# Reading a nanobody interface with a Corynebacterium N-acetyltransferase

The starting design is a nanobody set against the strands and neighbouring loops of an N-acetyltransferase from Corynebacterium.

Target: MEQTSSPGTNAAQGDSRLEVSRTESSYLLDVEGQRAGFADFLDRGEVRDFNHTVVFPEFRGRGLSAPLIEGALQDTRRAGLKVRPTCSAVARFIEGNPEYQDLVVQEG

Starting nanobody: QVQLQESGGGLVQAGGSLRLSCVASGRTSSNDLKVWFRQAPGKERKFVAAIYLKSTAYAESVKGRFTISRDNAKNTVHLQMNSLKPEDTAVYYCHSLLHRTTSEYWGKGTQVTVSS

A model of the two together, with the target as the first chain:
Amino acid sequence: MEQTSSPGTNAAQGDSRLEVSRTESSYLLDVEGQRAGFADFLDRGEVRDFNHTVVFPEFRGRGLSAPLIEGALQDTRRAGLKVRPTCSAVARFIEGNPEYQDLVVQEG
Amino acid sequence: QVQLQESGGGLVQAGGSLRLSCVASGRTSSNDLKVWFRQAPGKERKFVAAIYLKSTAYAESVKGRFTISRDNAKNTVHLQMNSLKPEDTAVYYCHSLLHRTTSEYWGKGTQVTVSS
Repeated sequence: MEQTSSPGTNAAQGDSRLEVSRTESSYLLDVEGQRAGFADFLDRGEVRDFNHTVVFPEFRGRGLSAPLIEGALQDTRRAGLKVRPTCSAVARFIEGNPEYQDLVVQEG
Repeated sequence: QVQLQESGGGLVQAGGSLRLSCVASGRTSSNDLKVWFRQAPGKERKFVAAIYLKSTAYAESVKGRFTISRDNAKNTVHLQMNSLKPEDTAVYYCHSLLHRTTSEYWGKGTQVTVSS
């Protein structure tokens, strides 16, 4: 098993070979070496703003946004950052997974 | 390395069309992920469209009006923008995520201005 560049704990769980990695602006999801999607972000101080999530049509209907988003949130926690869930997919994921609510930035 | 050059921006009336191009040079692959983003004055950069191989994705606000395509022989990605609206006014950026890496590159952007 190749090690992912993401420090997240959900790589390859339950599926074939899933890898979540990070660039300076995006988390990337690869399935068996093929790019299945990405989640864009922008950092402002101590807040990572997740502003768009894409799963390409050939990979939709397989629940793949969940491992992408969860890997991104776990990496963000390890980086000591808070989350602004501007993207509706990320917001909905957090609503369904309350253990990530503590990451959400509190802006009065 | 990779360099991205956008072109095709300009001033157009609402309802009109523009075609943007992004030419890539350097160490590129036809399998690179290409994304168009846009940034309006005073706003955050927003996703517009992406193409990976034959697969495409669009922001909801542009579906049915914009079409992304690529010409691998010319290392060029296009964004056909039809039925333009004033809210499409922005600097449009080409973005490339290199195949099988986490390396990414940005163009300098091209201005699109849609007058009402």

Numbering runs sequentially along each chain, without an antibody scheme. The nanobody's Leu33, Phe47, Ala50 and Ala57 gather around the target's aromatic Phe38 and Phe56. Framework Glu44 forms a salt bridge with target Arg44, while the CDR3 loop reaches the target's stretch from Arg22 to Ser25.

All structures and effects here are computed, from comparisons of predicted interfaces, and none is measured. Each step modifies the baseline, the best design so far, and its changes are kept only if they improve on it.

## Leu33Phe + Tyr52Val + Ser55Val + Thr102Val

Q: What comes of these hydrophobic replacements across the three CDR loops?

A: They are predicted to destabilize the complex greatly. In the baseline, Leu33, Tyr52 and Ser55 all touch target Phe56, and Thr102 rests on target Arg22 and Thr23. The variant has no reliable placement, and the loss cannot be traced to any one change.

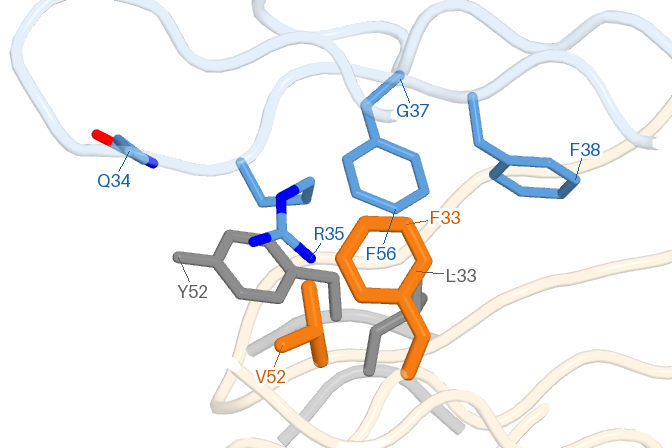
Leu33Phe and Tyr52Val are shown near target Arg35, Phe38 and Phe56, with old side chains gray, new ones orange and target residues blue. Only one of the repeated predictions is pictured each time, with dashes for its possible hydrogen bonds; a bond that most other predictions lack is treated as absent in the text.

## Ser55Gly

Q: What does Ser55Gly do in CDR2?

A: The change is predicted to destabilize the complex. Serine lies against target Phe56 and hydrogen-bonds to target Glu58, whereas glycine only grazes Phe56. Losing the hydroxyl, and perhaps loosening the loop, is the likely cost.

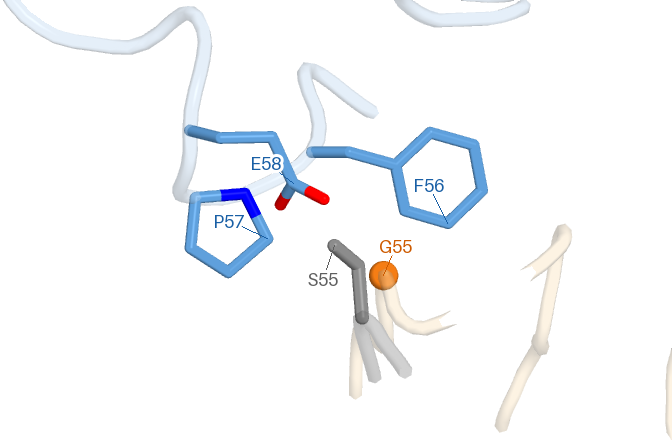
Ser55Gly is shown beside target Phe56, Pro57 and Glu58.

## Ala57Leu + His95Ser + Leu97Trp + Glu104Gly

Q: How does the design respond to this set in CDR2 and CDR3?

A: A large destabilization is predicted. Originally, Ala57 meets target Phe56, His95 skims target Ser25, Leu97 touches target Thr23, and Glu104 hydrogen-bonds to both Thr23 and Ser25. No dependable binding arrangement emerges afterward. Added bulk or the missing carboxylate could be responsible, but this step cannot separate them.

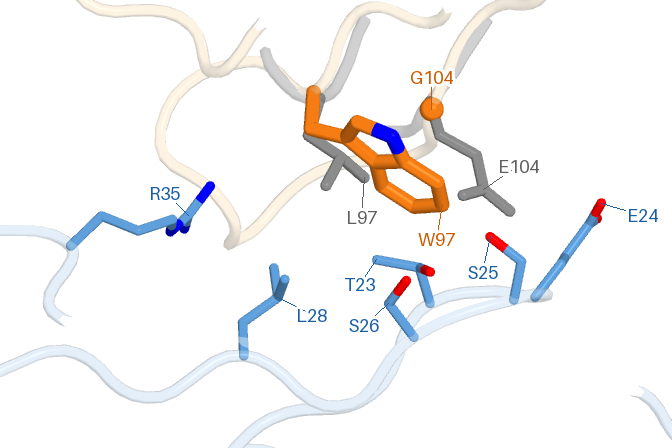
Glu104Gly and Leu97Trp appear near target Thr23, Ser25 and Leu28, with the variant laid onto the earlier design's pose.

## Ser55Tyr

Q: How does tyrosine fare at position 55 of CDR2?

A: It is predicted to destabilize the complex severely, leaving the nanobody's placement uncertain. Tyrosine has a hydroxyl too, but at the far end of a large ring. It probably cannot reproduce serine's short reach to target Glu58 while fitting beside target Phe56.

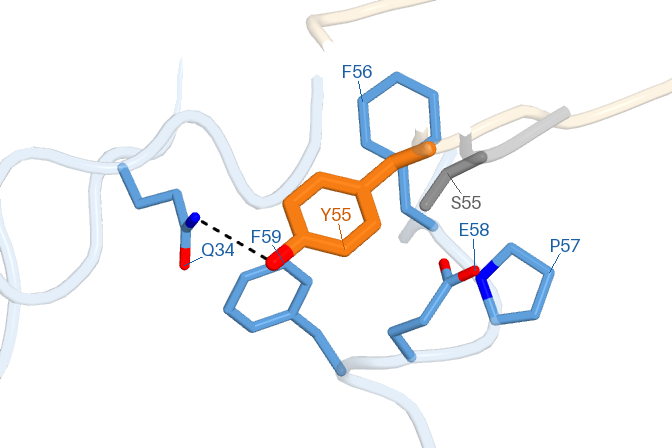
Ser55Tyr is shown with target Phe56, Pro57, Glu58 and Phe59.

## Tyr52Ala

Q: What follows from Tyr52Ala in CDR2?

A: Predicted stability is essentially unchanged, so the baseline stays. Alanine still touches target Arg35 and Phe56, though tyrosine's hydrogen bond to the Arg35 backbone goes. Farther off, the nanobody's Thr102 leaves target Arg22 and Thr23, and its Glu104 loses a bond to the backbone of target Glu24. The tyrosine ring appears dispensable.

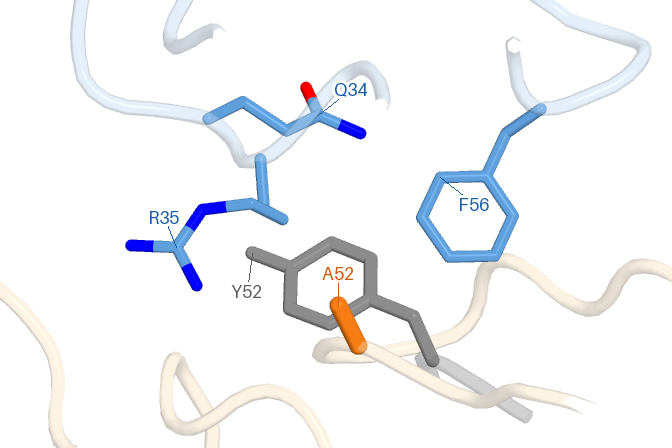
Tyr52Ala is shown near target Gln34, Arg35 and Phe56.

## Ser55Pro

Q: What is the effect of proline at position 55?

A: The complex is predicted to be strongly destabilized, and no trustworthy docking remains. Proline has no hydroxyl to offer target Glu58, and its ring restricts the backbone, which may distort CDR2 where serine sits against target Phe56.

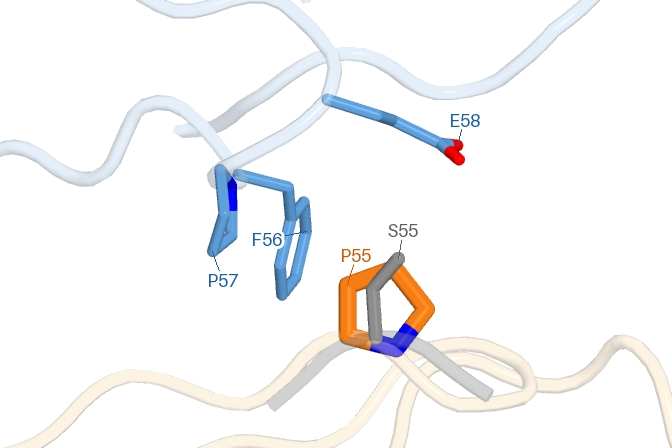
Ser55Pro is shown alongside target Phe56, Pro57 and Glu58.

## Leu53Arg + Thr56Ile + Leu97Met + Glu104Lys

Q: Where do these CDR2 and CDR3 changes take the design?

A: Together they are predicted to destabilize the complex sharply. Leu53 has no consistent target partner in the baseline, Thr56 brushes target Phe56 and Pro57, and Leu97 touches target Thr23. Lysine at 104 reverses the charge of a residue bonded to target Thr23 and Ser25, making it one suspect, but the variant's position is too uncertain to assign blame.

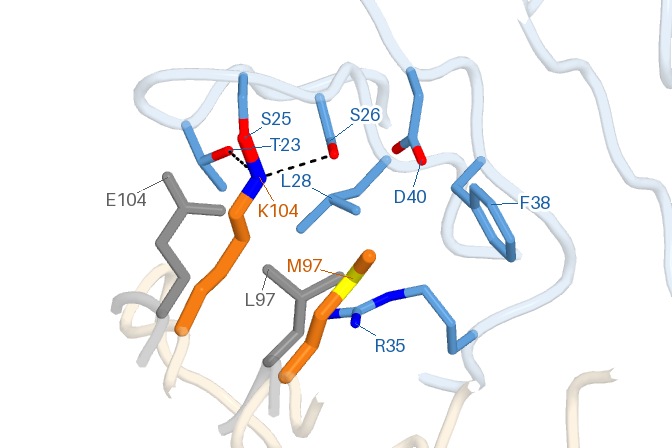
Glu104Lys and Leu97Met are shown near target Thr23, Ser25, Leu28 and Phe38.

## Val35Leu

Q: What does Val35Leu do at the end of CDR1?

A: It is predicted to destabilize the complex. Valine only just reaches target Phe38, while leucine packs against it. The contacts do not explain the loss, although the longer side chain might crowd its neighbours. More contact does not guarantee a better design.

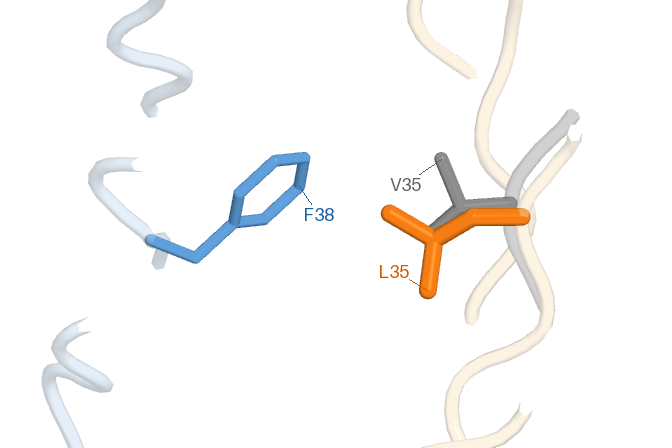
Val35Leu is shown next to target Phe38.

## Ser55Asp

Q: How does aspartate compare with serine at position 55?

A: The prediction is a less stable complex. Aspartate touches target Phe56 and Pro57, but puts a negative charge beside target Glu58, where serine had a hydrogen bond. The nanobody's Thr102 also slips off target Thr23. Repulsion is a plausible cause, and the substitutions so far suggest that position 55 suits a small, neutral hydrogen-bond donor.

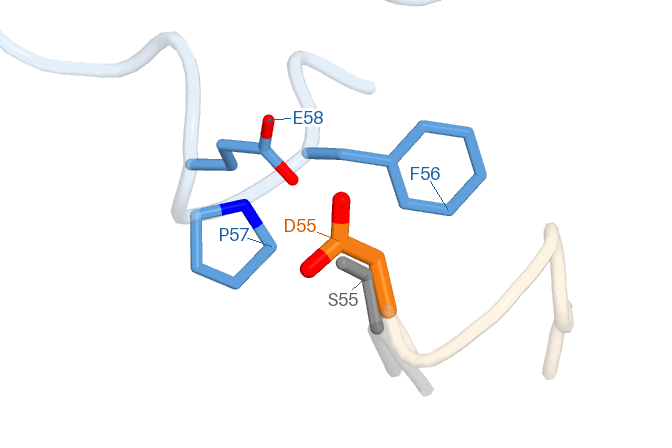
Ser55Asp is shown near target Phe56, Pro57 and Glu58.

## Arg100His

Q: What happens with Arg100His in CDR3?

A: The predicted complex is about as stable as before, and the change is not kept. Neither side chain holds a lasting contact with the target, which probably explains the indifference.

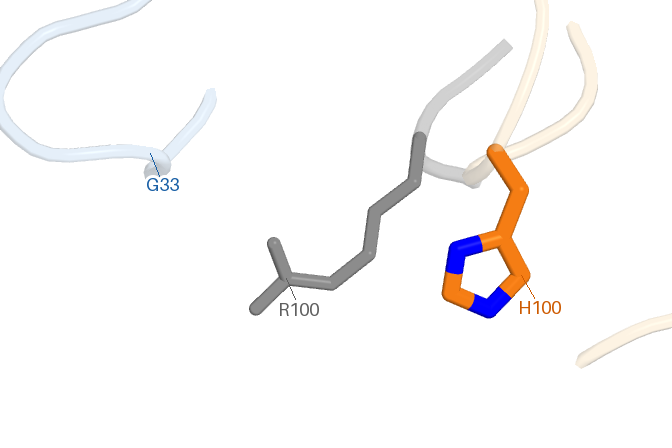
Arg100His is shown with target Gly33.

## Tyr52His

Q: What does histidine do at position 52 of CDR2?

A: It is predicted to destabilize the complex. Tyrosine's contacts with target Arg35 and Phe56 give way to an unresolved arrangement. Since alanine is tolerated, losing tyrosine is unlikely to be the whole explanation. Histidine's polar ring may itself suit this spot poorly.

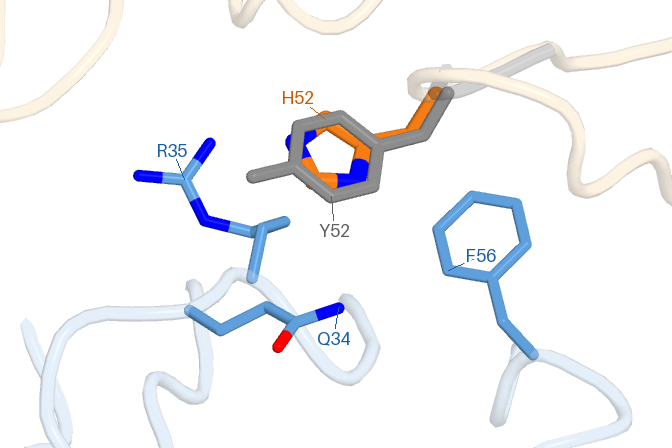
Tyr52His is shown beside target Gln34, Arg35 and Phe56.

## Leu33Val + Tyr52Gly + His99Tyr + Arg100Gly

Q: What comes of this combination across the three CDR loops?

A: It is predicted to stabilize the complex and becomes the baseline. Val33 keeps leucine's contacts with target Phe38 and Phe56 and adds target Arg35. Gly52 gives up tyrosine's hold on Arg35 and only grazes Phe56, while Gly100 lightly meets Arg35. Where histidine had no regular partner, Tyr99 lies against target Asp30, Gly33, Gln34 and Arg35, hydrogen-bonding to the Gly33 backbone.

The nanobody's Asn31 also bonds to that backbone, and its Val35 and Leu53 settle on target Phe38 and Gln34, respectively. Meanwhile, its Ser55 stops packing on target Phe56, and Leu97 and Thr102 leave target Thr23. Smaller side chains may let the loops close around target Arg35, but credit belongs to the set.

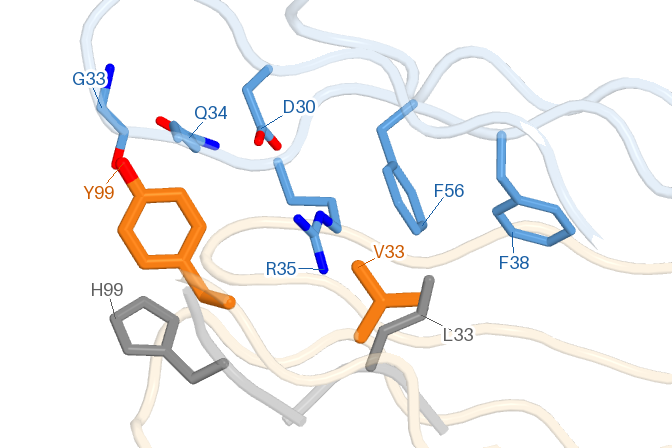
Leu33Val and His99Tyr are shown with target Asp30, Gly33, Gln34, Arg35, Phe38 and Phe56.

## Asn31Asp + Ile51Asp + Tyr99Arg + Gly100Arg

Q: How does the baseline take these charged residues in its CDR loops?

A: The set is predicted to destabilize the complex heavily. Asp31 loses asparagine's bond to target Gly33, and Asp51, like isoleucine, only skims target Phe56. Arg99 retains the Gly33 bond without tyrosine's packing, and Arg100 finds no steady partner. Backbone bonds from the nanobody's Leu97 and Leu98 to target Arg35 also vanish. A disrupted grip around Arg35 is a likely cause, with no change singled out.

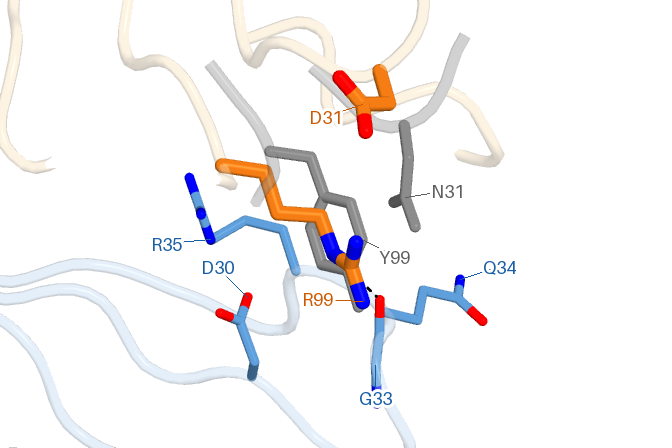
Tyr99Arg and Asn31Asp are shown near target Asp30, Gly33, Gln34 and Arg35.

## Tyr99Asp

Q: What does Tyr99Asp do in CDR3?

A: Destabilization is predicted. Aspartate forms a salt bridge with target Arg35, but sits near the like-charged target Asp30 and lacks tyrosine's packing and Gly33 bond. The nanobody's Asn31 gains contact with Arg35, while its Leu98 loses a backbone bond there and Thr102 leaves target Arg22. The salt bridge seems insufficient to replace the ring.

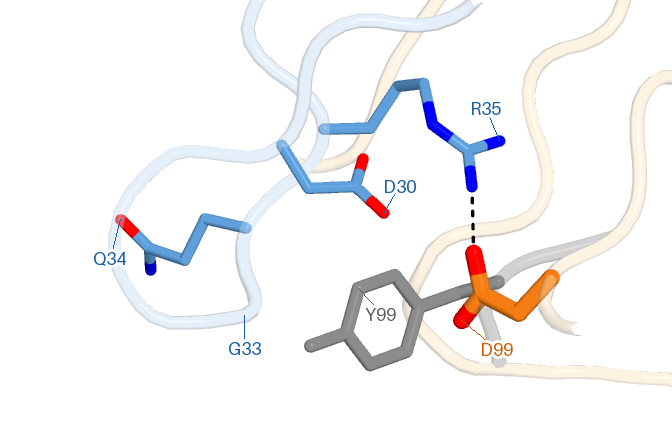
Tyr99Asp is shown with target Asp30, Gly33, Gln34 and Arg35.

## Thr102Gly

Q: How does Thr102Gly in CDR3 turn out?

A: This is predicted to destabilize the complex. Threonine rests on target Arg22, whereas glycine merely brushes Arg22 and Thr23. The nanobody's Tyr99 also loses target Gln34, hinting that glycine's flexibility unsettles more of the loop.

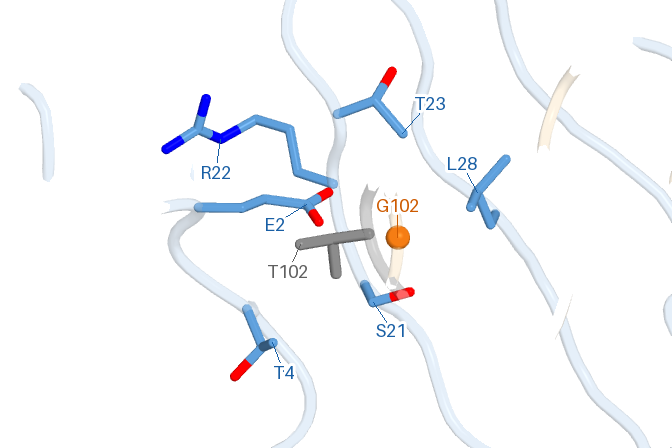
Thr102Gly is shown near target Ser21, Arg22, Thr23 and Leu28.

## Asn31Lys

Q: What is the effect of Asn31Lys in CDR1?

A: It is predicted to stabilize the complex and is carried forward. Yet lysine drops asparagine's bond to target Gly33 without finding a regular partner, and the nanobody's Leu53 and Tyr99 no longer pack on target Gln34. These contacts do not account for the gain. Longer-range attraction to the acidic target is one possibility.

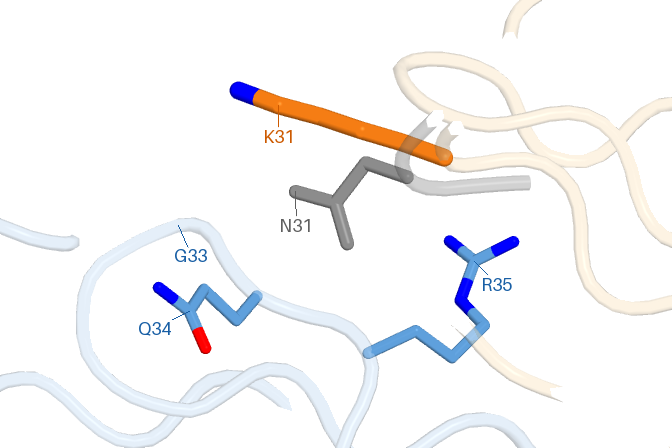
Asn31Lys is shown beside target Gly33, Gln34 and Arg35.

## Tyr99Leu

Q: How does leucine compare with tyrosine at position 99?

A: Leucine is predicted to destabilize the complex. It touches target Gln34 and Arg35 but lacks tyrosine's hydrogen bond to the backbone of target Gly33. With aspartate also falling short, the site seems to prefer a broad ring with a polar tip over charge or hydrophobicity alone.

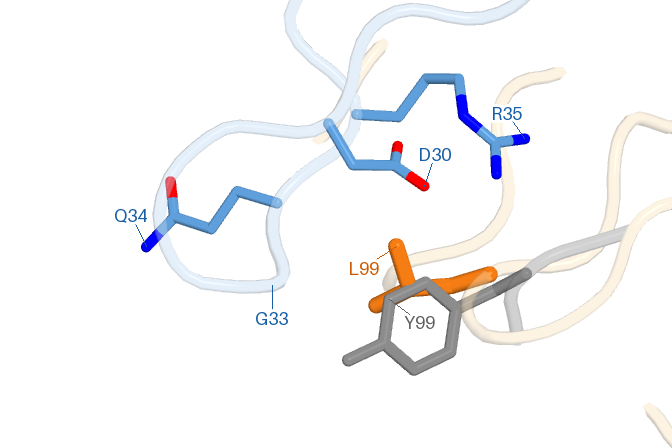
Tyr99Leu is shown near target Asp30, Gly33, Gln34 and Arg35.

## Leu98Pro

Q: What does proline do at position 98 of CDR3?

A: It is predicted to stabilize the complex greatly, and it is kept. Like leucine, proline makes a backbone hydrogen bond to target Arg35. The gains appear elsewhere: the nanobody's Lys31 bonds to the backbone of target Gly33, Leu53 returns to target Gln34, and Tyr99 packs on target Asp30. Proline may hold CDR3 in a shape that fits this surface.

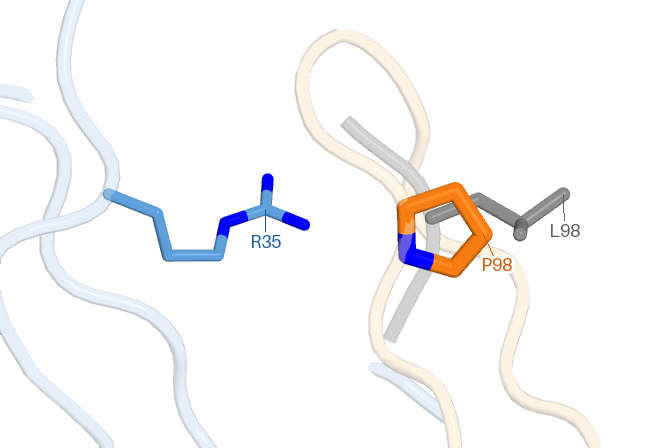
Leu98Pro is shown next to target Arg35.

## What this target wants from a binder

The best design carries Asn31Lys + Leu33Val + Tyr52Gly + Leu98Pro + His99Tyr + Arg100Gly. Its predicted complex is far more stable than the starting one, and the interface is modelled with confidence.

Final nanobody: QVQLQESGGGLVQAGGSLRLSCVASGRTSSKDVKVWFRQAPGKERKFVAAIGLKSTAYAESVKGRFTISRDNAKNTVHLQMNSLKPEDTAVYYCHSLPYGTTSEYWGKGTQVTVSS

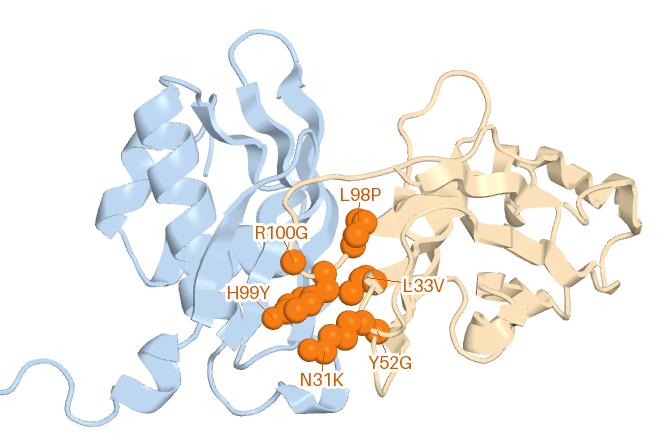
The whole final complex is shown with the target pale blue, the binder pale orange and side chains that differ from the start as orange spheres.

The predictions favor compact hydrophobic residues around target Phe38 and Phe56, supplied by the nanobody's Val33, Val35, Ala50 and Ala57 alongside Phe47 and Leu97. Position 52 can be very small. Around target Arg35, they favor a CDR3 that offers backbone hydrogen bonds from Leu97, Pro98 and Thr101, with rigid proline at 98 and aromatic tyrosine at 99. Lysine at 31 and threonine at 102 are preferred to asparagine and glycine, respectively.

At the edges, the predictions favor small, polar Ser55 facing target Glu58. The nanobody's Glu104 stays bonded to target Thr23 and Ser25, and its Glu44 to target Arg44, though neither glutamate is tested alone.

The computed results argue against bulk, proline, glycine or negative charge at nanobody position 55, leucine at 35, histidine at 52, and aspartate or leucine at 99.